# Fitting a small helical binder to a Psychrobacter pilin

The surface this binder covers has two parts: a helix near the start of the target chain, lined with small residues and arginines, and a largely hydrophobic stretch near the chain's end. The target is a pilin from an unclassified Psychrobacter, and its partner is an 87-residue minibinder. Nothing here is measured: all structures and outcomes are computed predictions.

Target sequence: MYTGRTQTARVISELSQLRTTVEECLASGRTVIGLGLNECDPRATASNLIVGGSQVGVALPNNMGVAQITNPLVMTTSIAATVSTQVNPKLAGKKIHWLRGSGGSWSCSSNIEVIYLPIFCKYDASL

Starting binder: MSKEKFTKKLKEELKENGVDLSKFEEDDYEYAYNVAATFSDDEKEMKDAIKKLVKLMKKASKKGRDEFMDELFKNGKDLFSEFYEEL

Folding the sequences together gives this model.
Amino acid sequence: MYTGRTQTARVISELSQLRTTVEECLASGRTVIGLGLNECDPRATASNLIVGGSQVGVALPNNMGVAQITNPLVMTTSIAATVSTQVNPKLAGKKIHWLRGSGGSWSCSSNIEVIYLPIFCKYDASL
Amino acid sequence: MSKEKFTKKLKEELKENGVDLSKFEEDDYEYAYNVAATFSDDEKEMKDAIKKLVKLMKKASKKGRDEFMDELFKNGKDLFSEFYEEL
């Protein structure tokens, strides 16, 4: 129970750090994800808890992934991840999403079982 | 603030407040960090989160680790939301 809850919280936290980058990019009008001068570089750190390829074309360490961000960015941008199969079997393949509302608020949702999912992150079986 | 710096400072402040660190495991500090980081936007807010965690962990050290983990699991957002304080 504690390990599953801690791993869930870590994925939630790792994704949540990208909210600041999304807000900076939107405020500057940089909506296309990329490494170019007028593009949004999410600066996503690779995580061994999730899967997903780079959105800016960089190589990732083996068995690591990065979050997937809506590209181009919109007012209702999402930051999404799928938990790696190399993590707790109870979490493997589950999804966590941070979704931006059009007014700038962010909400968390996940199809991780509620016994592992912090209350502030809404359970959503359709993910 | 890095997880390592956060954890070191939290442990230092717990000791300064008379909390027996043997009541907690490393997994507790990681969980505390991740909840705090989810709701803290800068280093000042992370330092404020540490102060809130010291109060919570001091109370929990009398009752047990399970109550600390349950409190963060249920109420972490409210605990670290902007300017939230419990008396």
């Amino acid at each position: 129970m504690y390990t599953g809850r801690t791993q869930t919280a870590r994925v939630i936290s790792e994704l949540s750090q990208l909210r600041t980058t999304v807000e900076e990019c939107l405020a500057s009008g940089r909506t296309v994800i990329g490494l170019g001068l007028n593009e949004c570089d999410p600066r996503a750190t690779a995580s061994n808890l999730i899967v997903g390829g780079s959105q800016v074309g960089v190589a990732l360490p083996n068995n690591m992934g990065v979050a997937q961000i809506t590209n181009p960015l919109v007012m209702t941008t999402s930051i999404a991840a799928t938990v790696s199969t190399q993590v707790n079997p109870k979490l493997a393949g589950k999804k966590i999403h941070w979704l931006r509302g059009s007014g700038g608020s962010w909400s968390c949702s996940s199809n991780i079982e509620v016994i592992y999912l912090p209350i502030f992150c809404k359970y959503d079986a359709s993910l | 603030m890095s997880k390592e710096k956060f954890t070191k400072k939290l442990k230092e402040e717990l000791k300064e407040n008379g909390v027996d660190l043997s009541k907690f495991e490393e997994d507790d500090y990681e969980y505390a960090y991740n909840v705090a980081a989810t709701f803290s936007d800068d280093e000042k807010e992370m330092k404020d989160a540490i102060k809130k965690l010291v109060k919570l962990m001091k109370k929990a050290s009398k009752k047990g680790r399970d109550e600390f983990m349950d409190e963060l699991f249920k109420n972490g957002k409210d605990l670290f939301s902007e300017f939230y304080e419990e008396l």

The binder's second helix lies along target residues Arg5 to Arg19 and reaches Trp98 and Phe120. Its fourth helix meets target Tyr2, Arg5 and the stretch from Ile115 to Phe120.

## Lysine 3 to leucine

Binder Lys3, in the first helix, makes no lasting contact with the target. Is the binder improved by changing it to leucine?

Prediction: It appears so, and the mutation is kept. Leu3 also stays off the target, so contacts do not explain the gain.

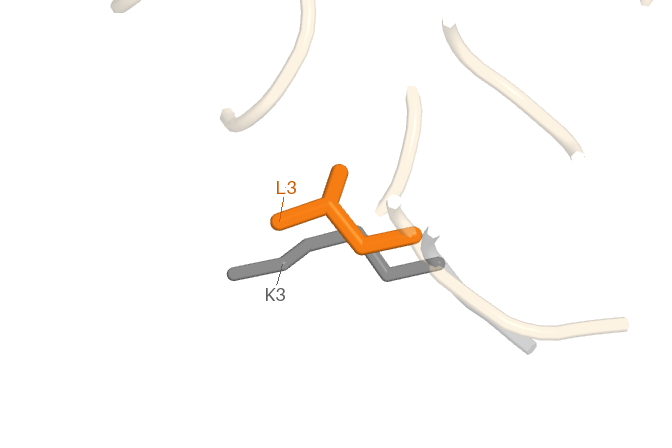
Lysine 3 to leucine, with the old side chain gray and the new one orange; target residues, blue in these close-ups, are too distant to appear here. Only one of the repeated predictions is pictured each time, with dashes for its possible hydrogen bonds; a bond that most other predictions lack is treated as absent in the text.

## Glutamate 30 to tyrosine

Binder Glu30, in the second helix, rests against target Thr6; in the starting design it also pairs with target Arg10. How does tyrosine here affect affinity?

Prediction: Computed affinity falls sharply. The binder can no longer be placed reliably on the target. A bulky ring may suit this polar spot poorly.

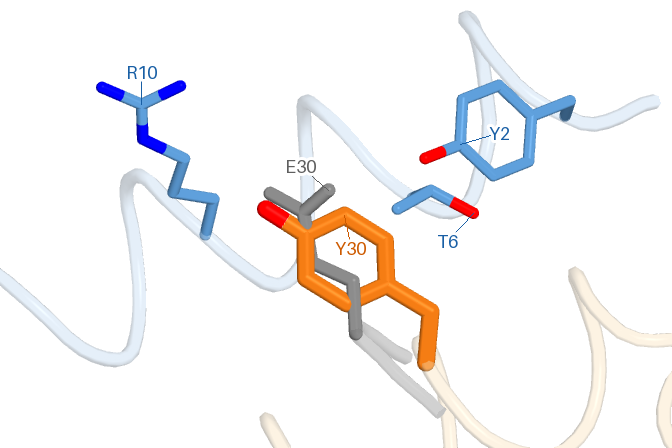
Glutamate 30 to tyrosine, with target Tyr2, Thr6 and Arg10.

## Glutamate 86 to lysine

Glu86 sits in the binder's tail, with no regular partner on the target. Does a lysine variant bind more tightly than the best design so far?

Prediction: No, modelled binding is weaker. Lys86 finds no partner either, leaving the loss unexplained by contacts.

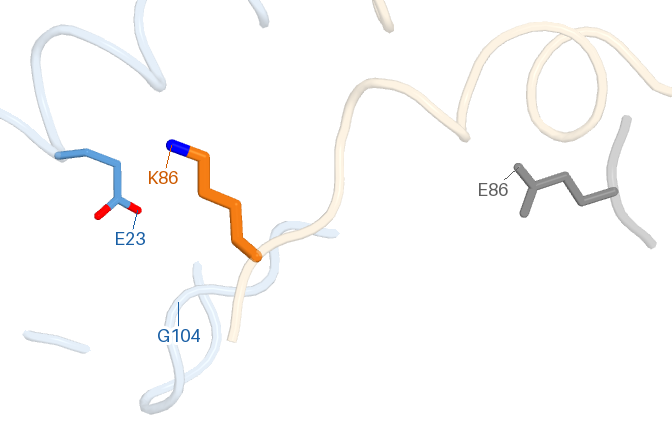
Glutamate 86 to lysine, with the old binder laid onto the new pose and target Glu23 and Gly104 shown.

## Glutamate 30 to aspartate, phenylalanine 73 to tyrosine

Binder Glu30 touches target Thr6, while Phe73, in the binder's fourth helix, nestles against target Arg5 and Ile115 through Ile119. What happens to binding with aspartate at 30 and tyrosine at 73?

Prediction: Binding is expected to suffer. Asp30 only grazes Thr6. Tyr73 keeps the backbone hydrogen bond to target Ile119 and adds bonds to the backbone of Val114 and Leu117, but stops packing against Ile115, Tyr116 and Ile119. Binder Asp27 gains contact with target Tyr2. Lost packing at either mutated site could outweigh the new bonds.

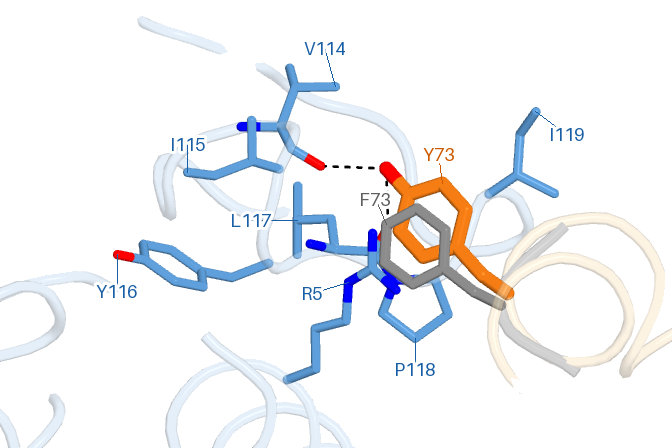
Phenylalanine 73 to tyrosine, with target Arg5 and Val114 through Ile119.

## Leucine 14 to alanine, aspartate 27 to glutamate

Binder Leu14, in the first helix, is off the interface. Asp27, in the second, touches and hydrogen-bonds to target Thr6. Do alanine at 14 and glutamate at 27 improve the binder?

Prediction: They appear to, and both are carried forward. Glu27 keeps the Thr6 contacts, lies against target Tyr2 and hydrogen-bonds to the backbone of target Thr3. Its extra methylene probably supplies the reach. Ala14 makes no lasting contact, though it may still contribute.

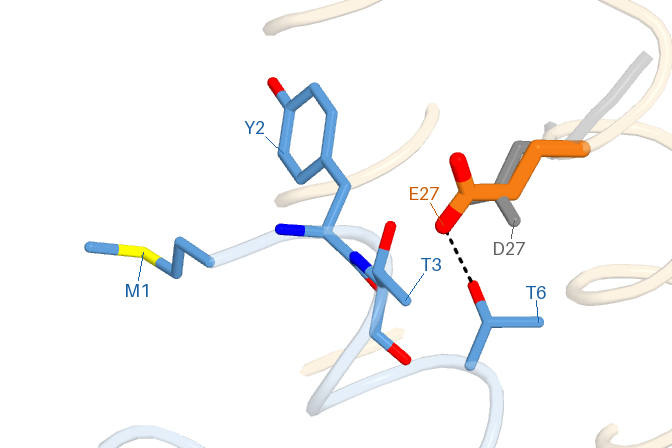
Aspartate 27 to glutamate, with target Met1, Tyr2, Thr3 and Thr6.

## Glutamate 27 to leucine, glutamate 30 to aspartate

Binder Glu27 now engages target Tyr2, Thr3 and Thr6, and binder Glu30 also touches Thr6. What do leucine at 27 and aspartate at 30 do to affinity?

Prediction: Modelled affinity drops steeply. Both new residues touch Thr6, but position 27 loses Tyr2 and its hydrogen bonds, which leucine's side chain cannot make. Binder Asn34 loses a hydrogen bond to target Ser13, and binder Asp66 replaces Arg65 in packing against Tyr2. The missing bonds are a likely cause, though the mutations cannot be separated.

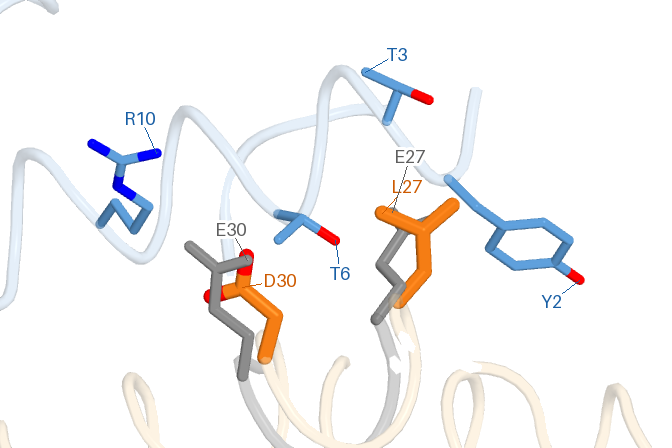
Glutamate 27 to leucine and glutamate 30 to aspartate, with target Tyr2, Thr3, Thr6 and Arg10.

## Glutamate 86 to lysine, in a new setting

Binder Glu86 still has no regular target partner in the design carrying Ala14 and Glu27. Does lysine here give tighter binding than the best design so far?

Prediction: No, computed binding is again weaker. Lys86 stays unengaged, although binder Asp41 gains a hydrogen bond to target Thr20 and binder Leu87 meets target Arg19. These additions do not account for the decline.

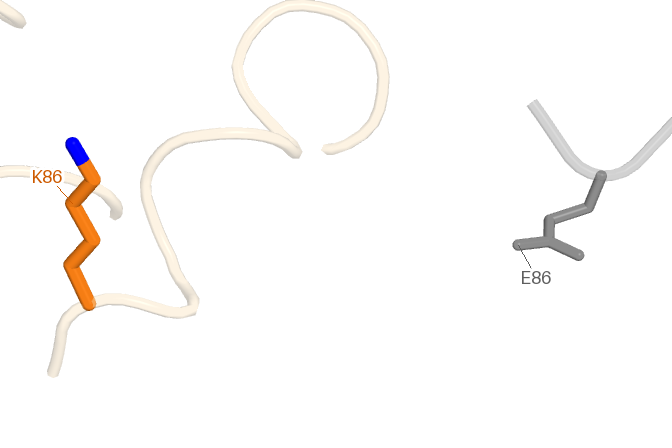
Glutamate 86 to lysine, with the old binder laid onto the new pose and no target residue near enough to draw.

## Glutamate 30 to histidine

Binder Glu30 leans on target Thr6. How does binding fare with histidine in its place?

Prediction: Modelled binding is impaired. His30 scarcely reaches Thr6, and binder Asn34 loses its bond to target Ser13. Histidine is polar, but may lack the flexibility or negative charge that suits a position near target Arg10.

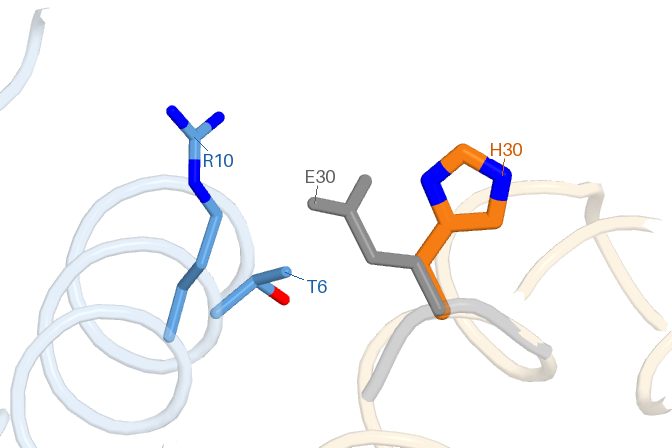
Glutamate 30 to histidine, with target Thr6 and Arg10.

## Phenylalanine 39 to tyrosine

Binder Phe39, in the second helix, packs against target Phe120. Is the binder improved by tyrosine, which adds a hydroxyl to the ring?

Prediction: It appears not; predicted binding worsens greatly. Tyr39 still meets Phe120, and binder Glu27 gains a hydrogen bond to target Thr3, but the backbone bond between binder Phe73 and target Ile119 disappears. Accommodating the hydroxyl may shift the binder against this hydrophobic loop.

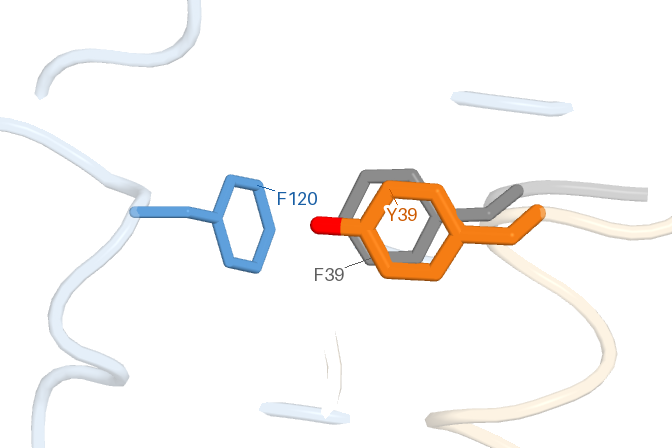
Phenylalanine 39 to tyrosine, with target Phe120.

## Glutamate 27 to arginine, methionine 69 to lysine

Binder Glu27 contacts target Tyr2, Thr3 and Thr6, and Met69, in the binder's fourth helix, also lies against Tyr2. How does affinity respond to arginine at 27 and lysine at 69?

Prediction: Expected affinity is far lower, and no trustworthy arrangement of the complex emerges. Added positive charge may be unwelcome near target Arg5 and Arg10, but either mutation could be responsible.

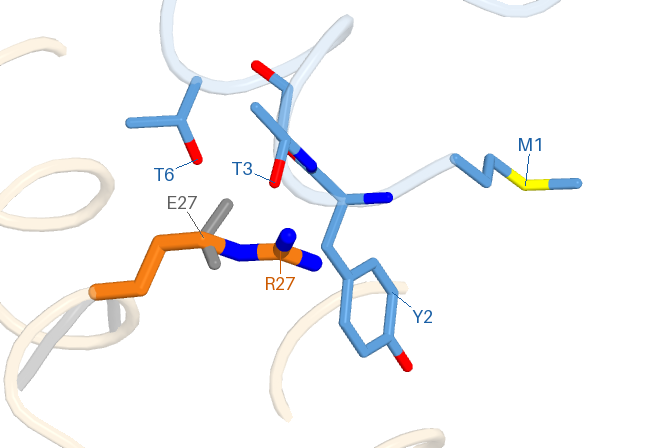
Glutamate 27 to arginine, with the variant laid onto the earlier design's pose beside target Met1, Tyr2, Thr3 and Thr6.

## Glutamate 27 to aspartate, asparagine 34 to aspartate

Binder Glu27 spans target Tyr2, Thr3 and Thr6. Further along the second helix, Asn34 touches target Ala9, Arg10 and Ser13, hydrogen-bonding to the serine. Does aspartate at both positions give tighter binding than the best design so far?

Prediction: No, binding is predicted to weaken. Asp34 keeps those contacts and adds a salt bridge to Arg10. However, Asp27 only brushes Thr6, and binder Glu30 loses its hold on that residue. The new charge pair apparently cannot make up for these losses.

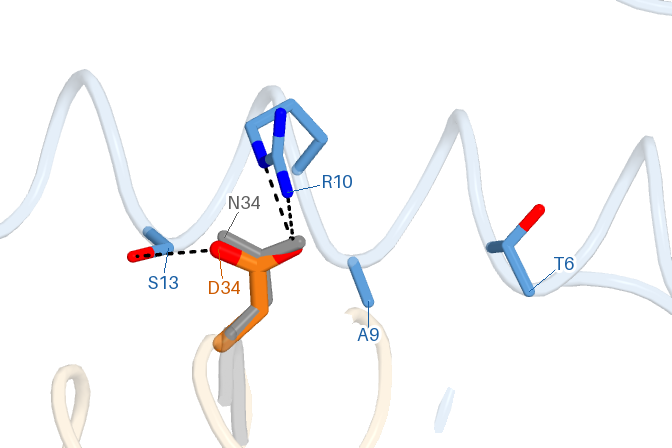
Asparagine 34 to aspartate, with target Thr6, Ala9, Arg10 and Ser13.

## Arginine 65 to isoleucine

Binder Arg65, in the fourth helix, lies against target Tyr2. What is the outcome of substituting isoleucine?

Prediction: Computed binding is poorer. Ile65 has no persistent target contact, suggesting that the shorter, branched side chain cannot reach the tyrosine ring.

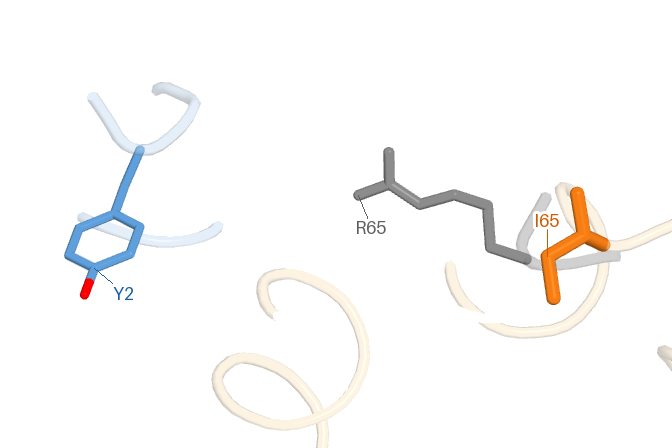
Arginine 65 to isoleucine, with target Tyr2.

## Phenylalanine 73 to leucine

Binder Phe73 presses against target Arg5 and Ile115 through Pro118, and shares a backbone hydrogen bond with Ile119. Does leucine here improve the binder?

Prediction: It appears not; modelled binding is much worse. Leu73 keeps Arg5, Pro118 and the backbone bond but gives up Ile115, Tyr116 and Leu117. Binder Asn34 also loses its bond to target Ser13. Leucine is hydrophobic, but probably too small to fill this space.

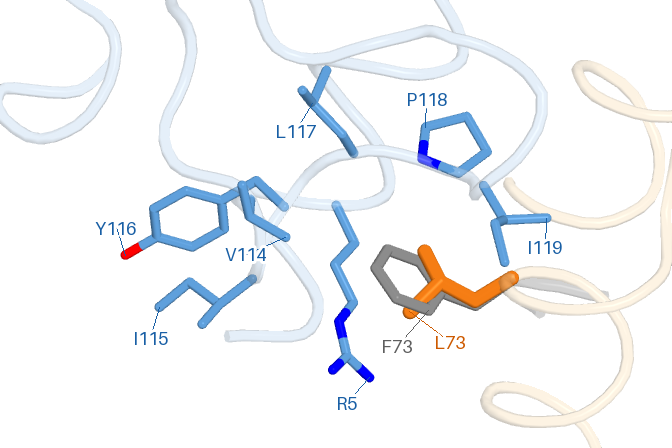
Phenylalanine 73 to leucine, with target Arg5 and Val114 through Ile119.

## Glutamate 27 to valine

Binder Glu27 touches target Tyr2 and hydrogen-bonds to Thr3 and Thr6. What effect does valine here have on affinity?

Prediction: Computed affinity decreases. Val27 retains only packing against Thr6, and the bond from binder Asn34 to target Ser13 is lost. This single mutation shows that position 27 matters in its own right, probably through both reach and hydrogen bonding.

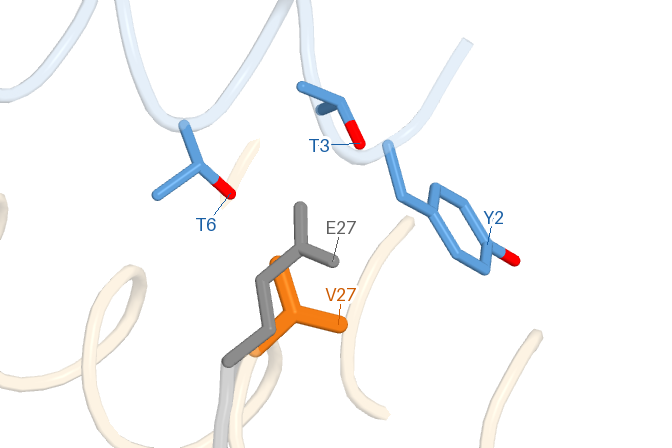
Glutamate 27 to valine, with target Tyr2, Thr3 and Thr6.

## Alanine 37 to histidine

Binder Ala37, in the second helix, hydrogen-bonds through its backbone to target Gln17. Does a histidine variant bind more tightly than the best design so far?

Prediction: No, expected binding is far weaker. His37 keeps the backbone bond, packs against Gln17 and adds hydrogen bonds to target Ser13 and Gln17, while binder Asn34 loses its own bond to Ser13. The ring may crowd closely fitted helices, costing more than its new contacts repay.

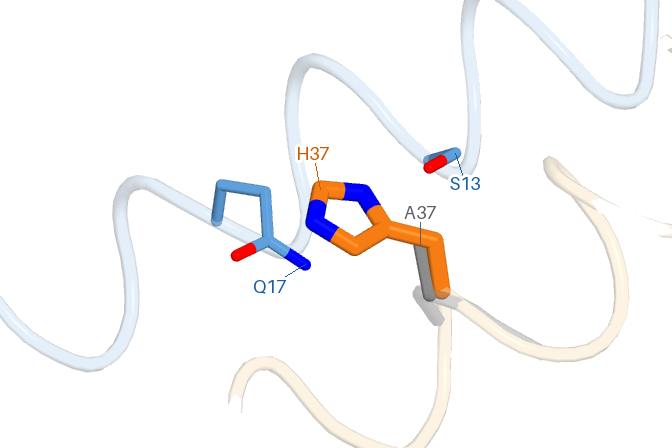
Alanine 37 to histidine, with target Ser13 and Gln17.

## Aspartate 41 to serine

Binder Asp41, in the loop after the second helix, has no consistent target contact. What happens to binding when it becomes serine?

Prediction: Modelled binding improves, and the mutation is kept. Ser41 does not engage the target either, so the contacts offer no explanation.

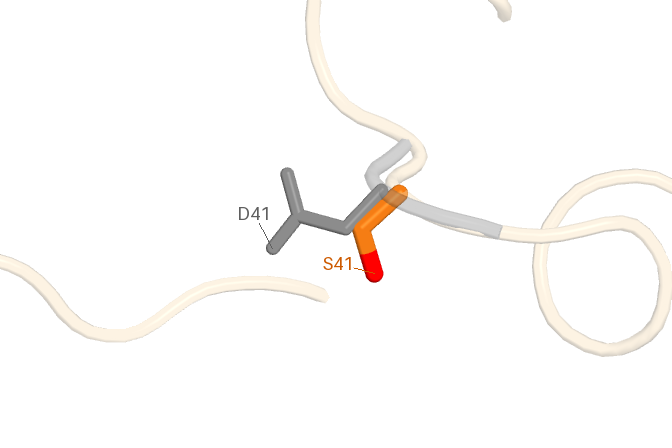
Aspartate 41 to serine, with no target residue close enough to show.

## Glutamate 30 to leucine

Binder Glu30 still rests on target Thr6. How does affinity change with leucine here?

Prediction: Computed affinity falls a long way. Leu30 touches both Tyr2 and Thr6 on the target, so lost packing is not the explanation. As with tyrosine and histidine, removing negative charge near target Arg10 may be the cost.

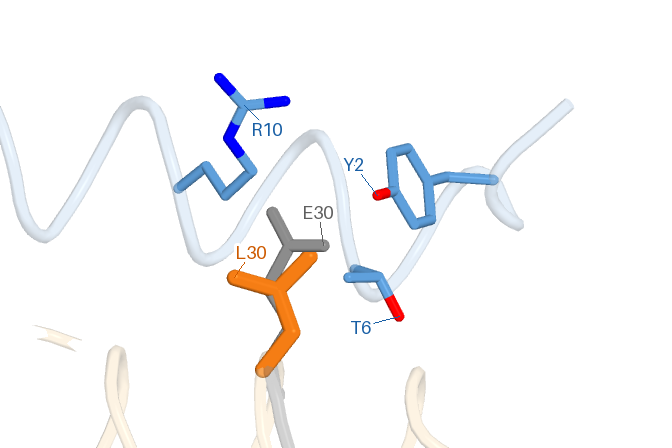
Glutamate 30 to leucine, with target Tyr2, Thr6 and Arg10.

## The final design

The best design overall combines lysine 3 to leucine, leucine 14 to alanine, aspartate 27 to glutamate and aspartate 41 to serine. It is predicted to be far better than the start, with a confidently modelled interface. Of the changed residues, only Glu27 consistently touches the target.

Final binder: MSLEKFTKKLKEEAKENGVDLSKFEEEDYEYAYNVAATFSSDEKEMKDAIKKLVKLMKKASKKGRDEFMDELFKNGKDLFSEFYEEL

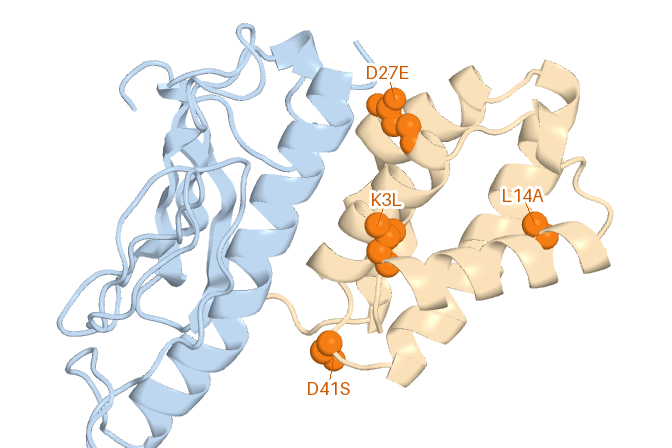
The whole final complex, with the target pale blue, the binder pale orange and the side chains that differ from the start as orange spheres.

## What this target wants from a binder

Along the target's opening helix, the predictions favor long, acidic side chains. Binder Glu27 reaches target Tyr2, Thr3 and Thr6, and binder Glu30 outperforms tyrosine, histidine and leucine. Aspartate at 30 appears only in paired mutations, both unfavorable. Further along, the favored design keeps Asn34 against target Ser13 and a small alanine at 37.

At the hydrophobic stretch, the predictions favor phenylalanine at binder positions 39 and 73, with the backbone bond to target Ile119 intact. Binder Arg65 appears to need its length to reach target Tyr2. Other contacts are not tested individually: binder Tyr31 lies on the target helix, Thr38 and Lys77 meet target Phe120, Asp66 and Met69 meet target Tyr2, and Asp70 pairs with target Arg5.

The predictions argue against hydrophobic replacements at binder positions 27 and 30, bulk at 37, a hydroxyl at 39, a smaller side chain at 73 and lysine at 86. They sometimes reward changes away from the interface, as at binder positions 3 and 41, and they tend not to reward new hydrogen bonds that come at the expense of the existing fit.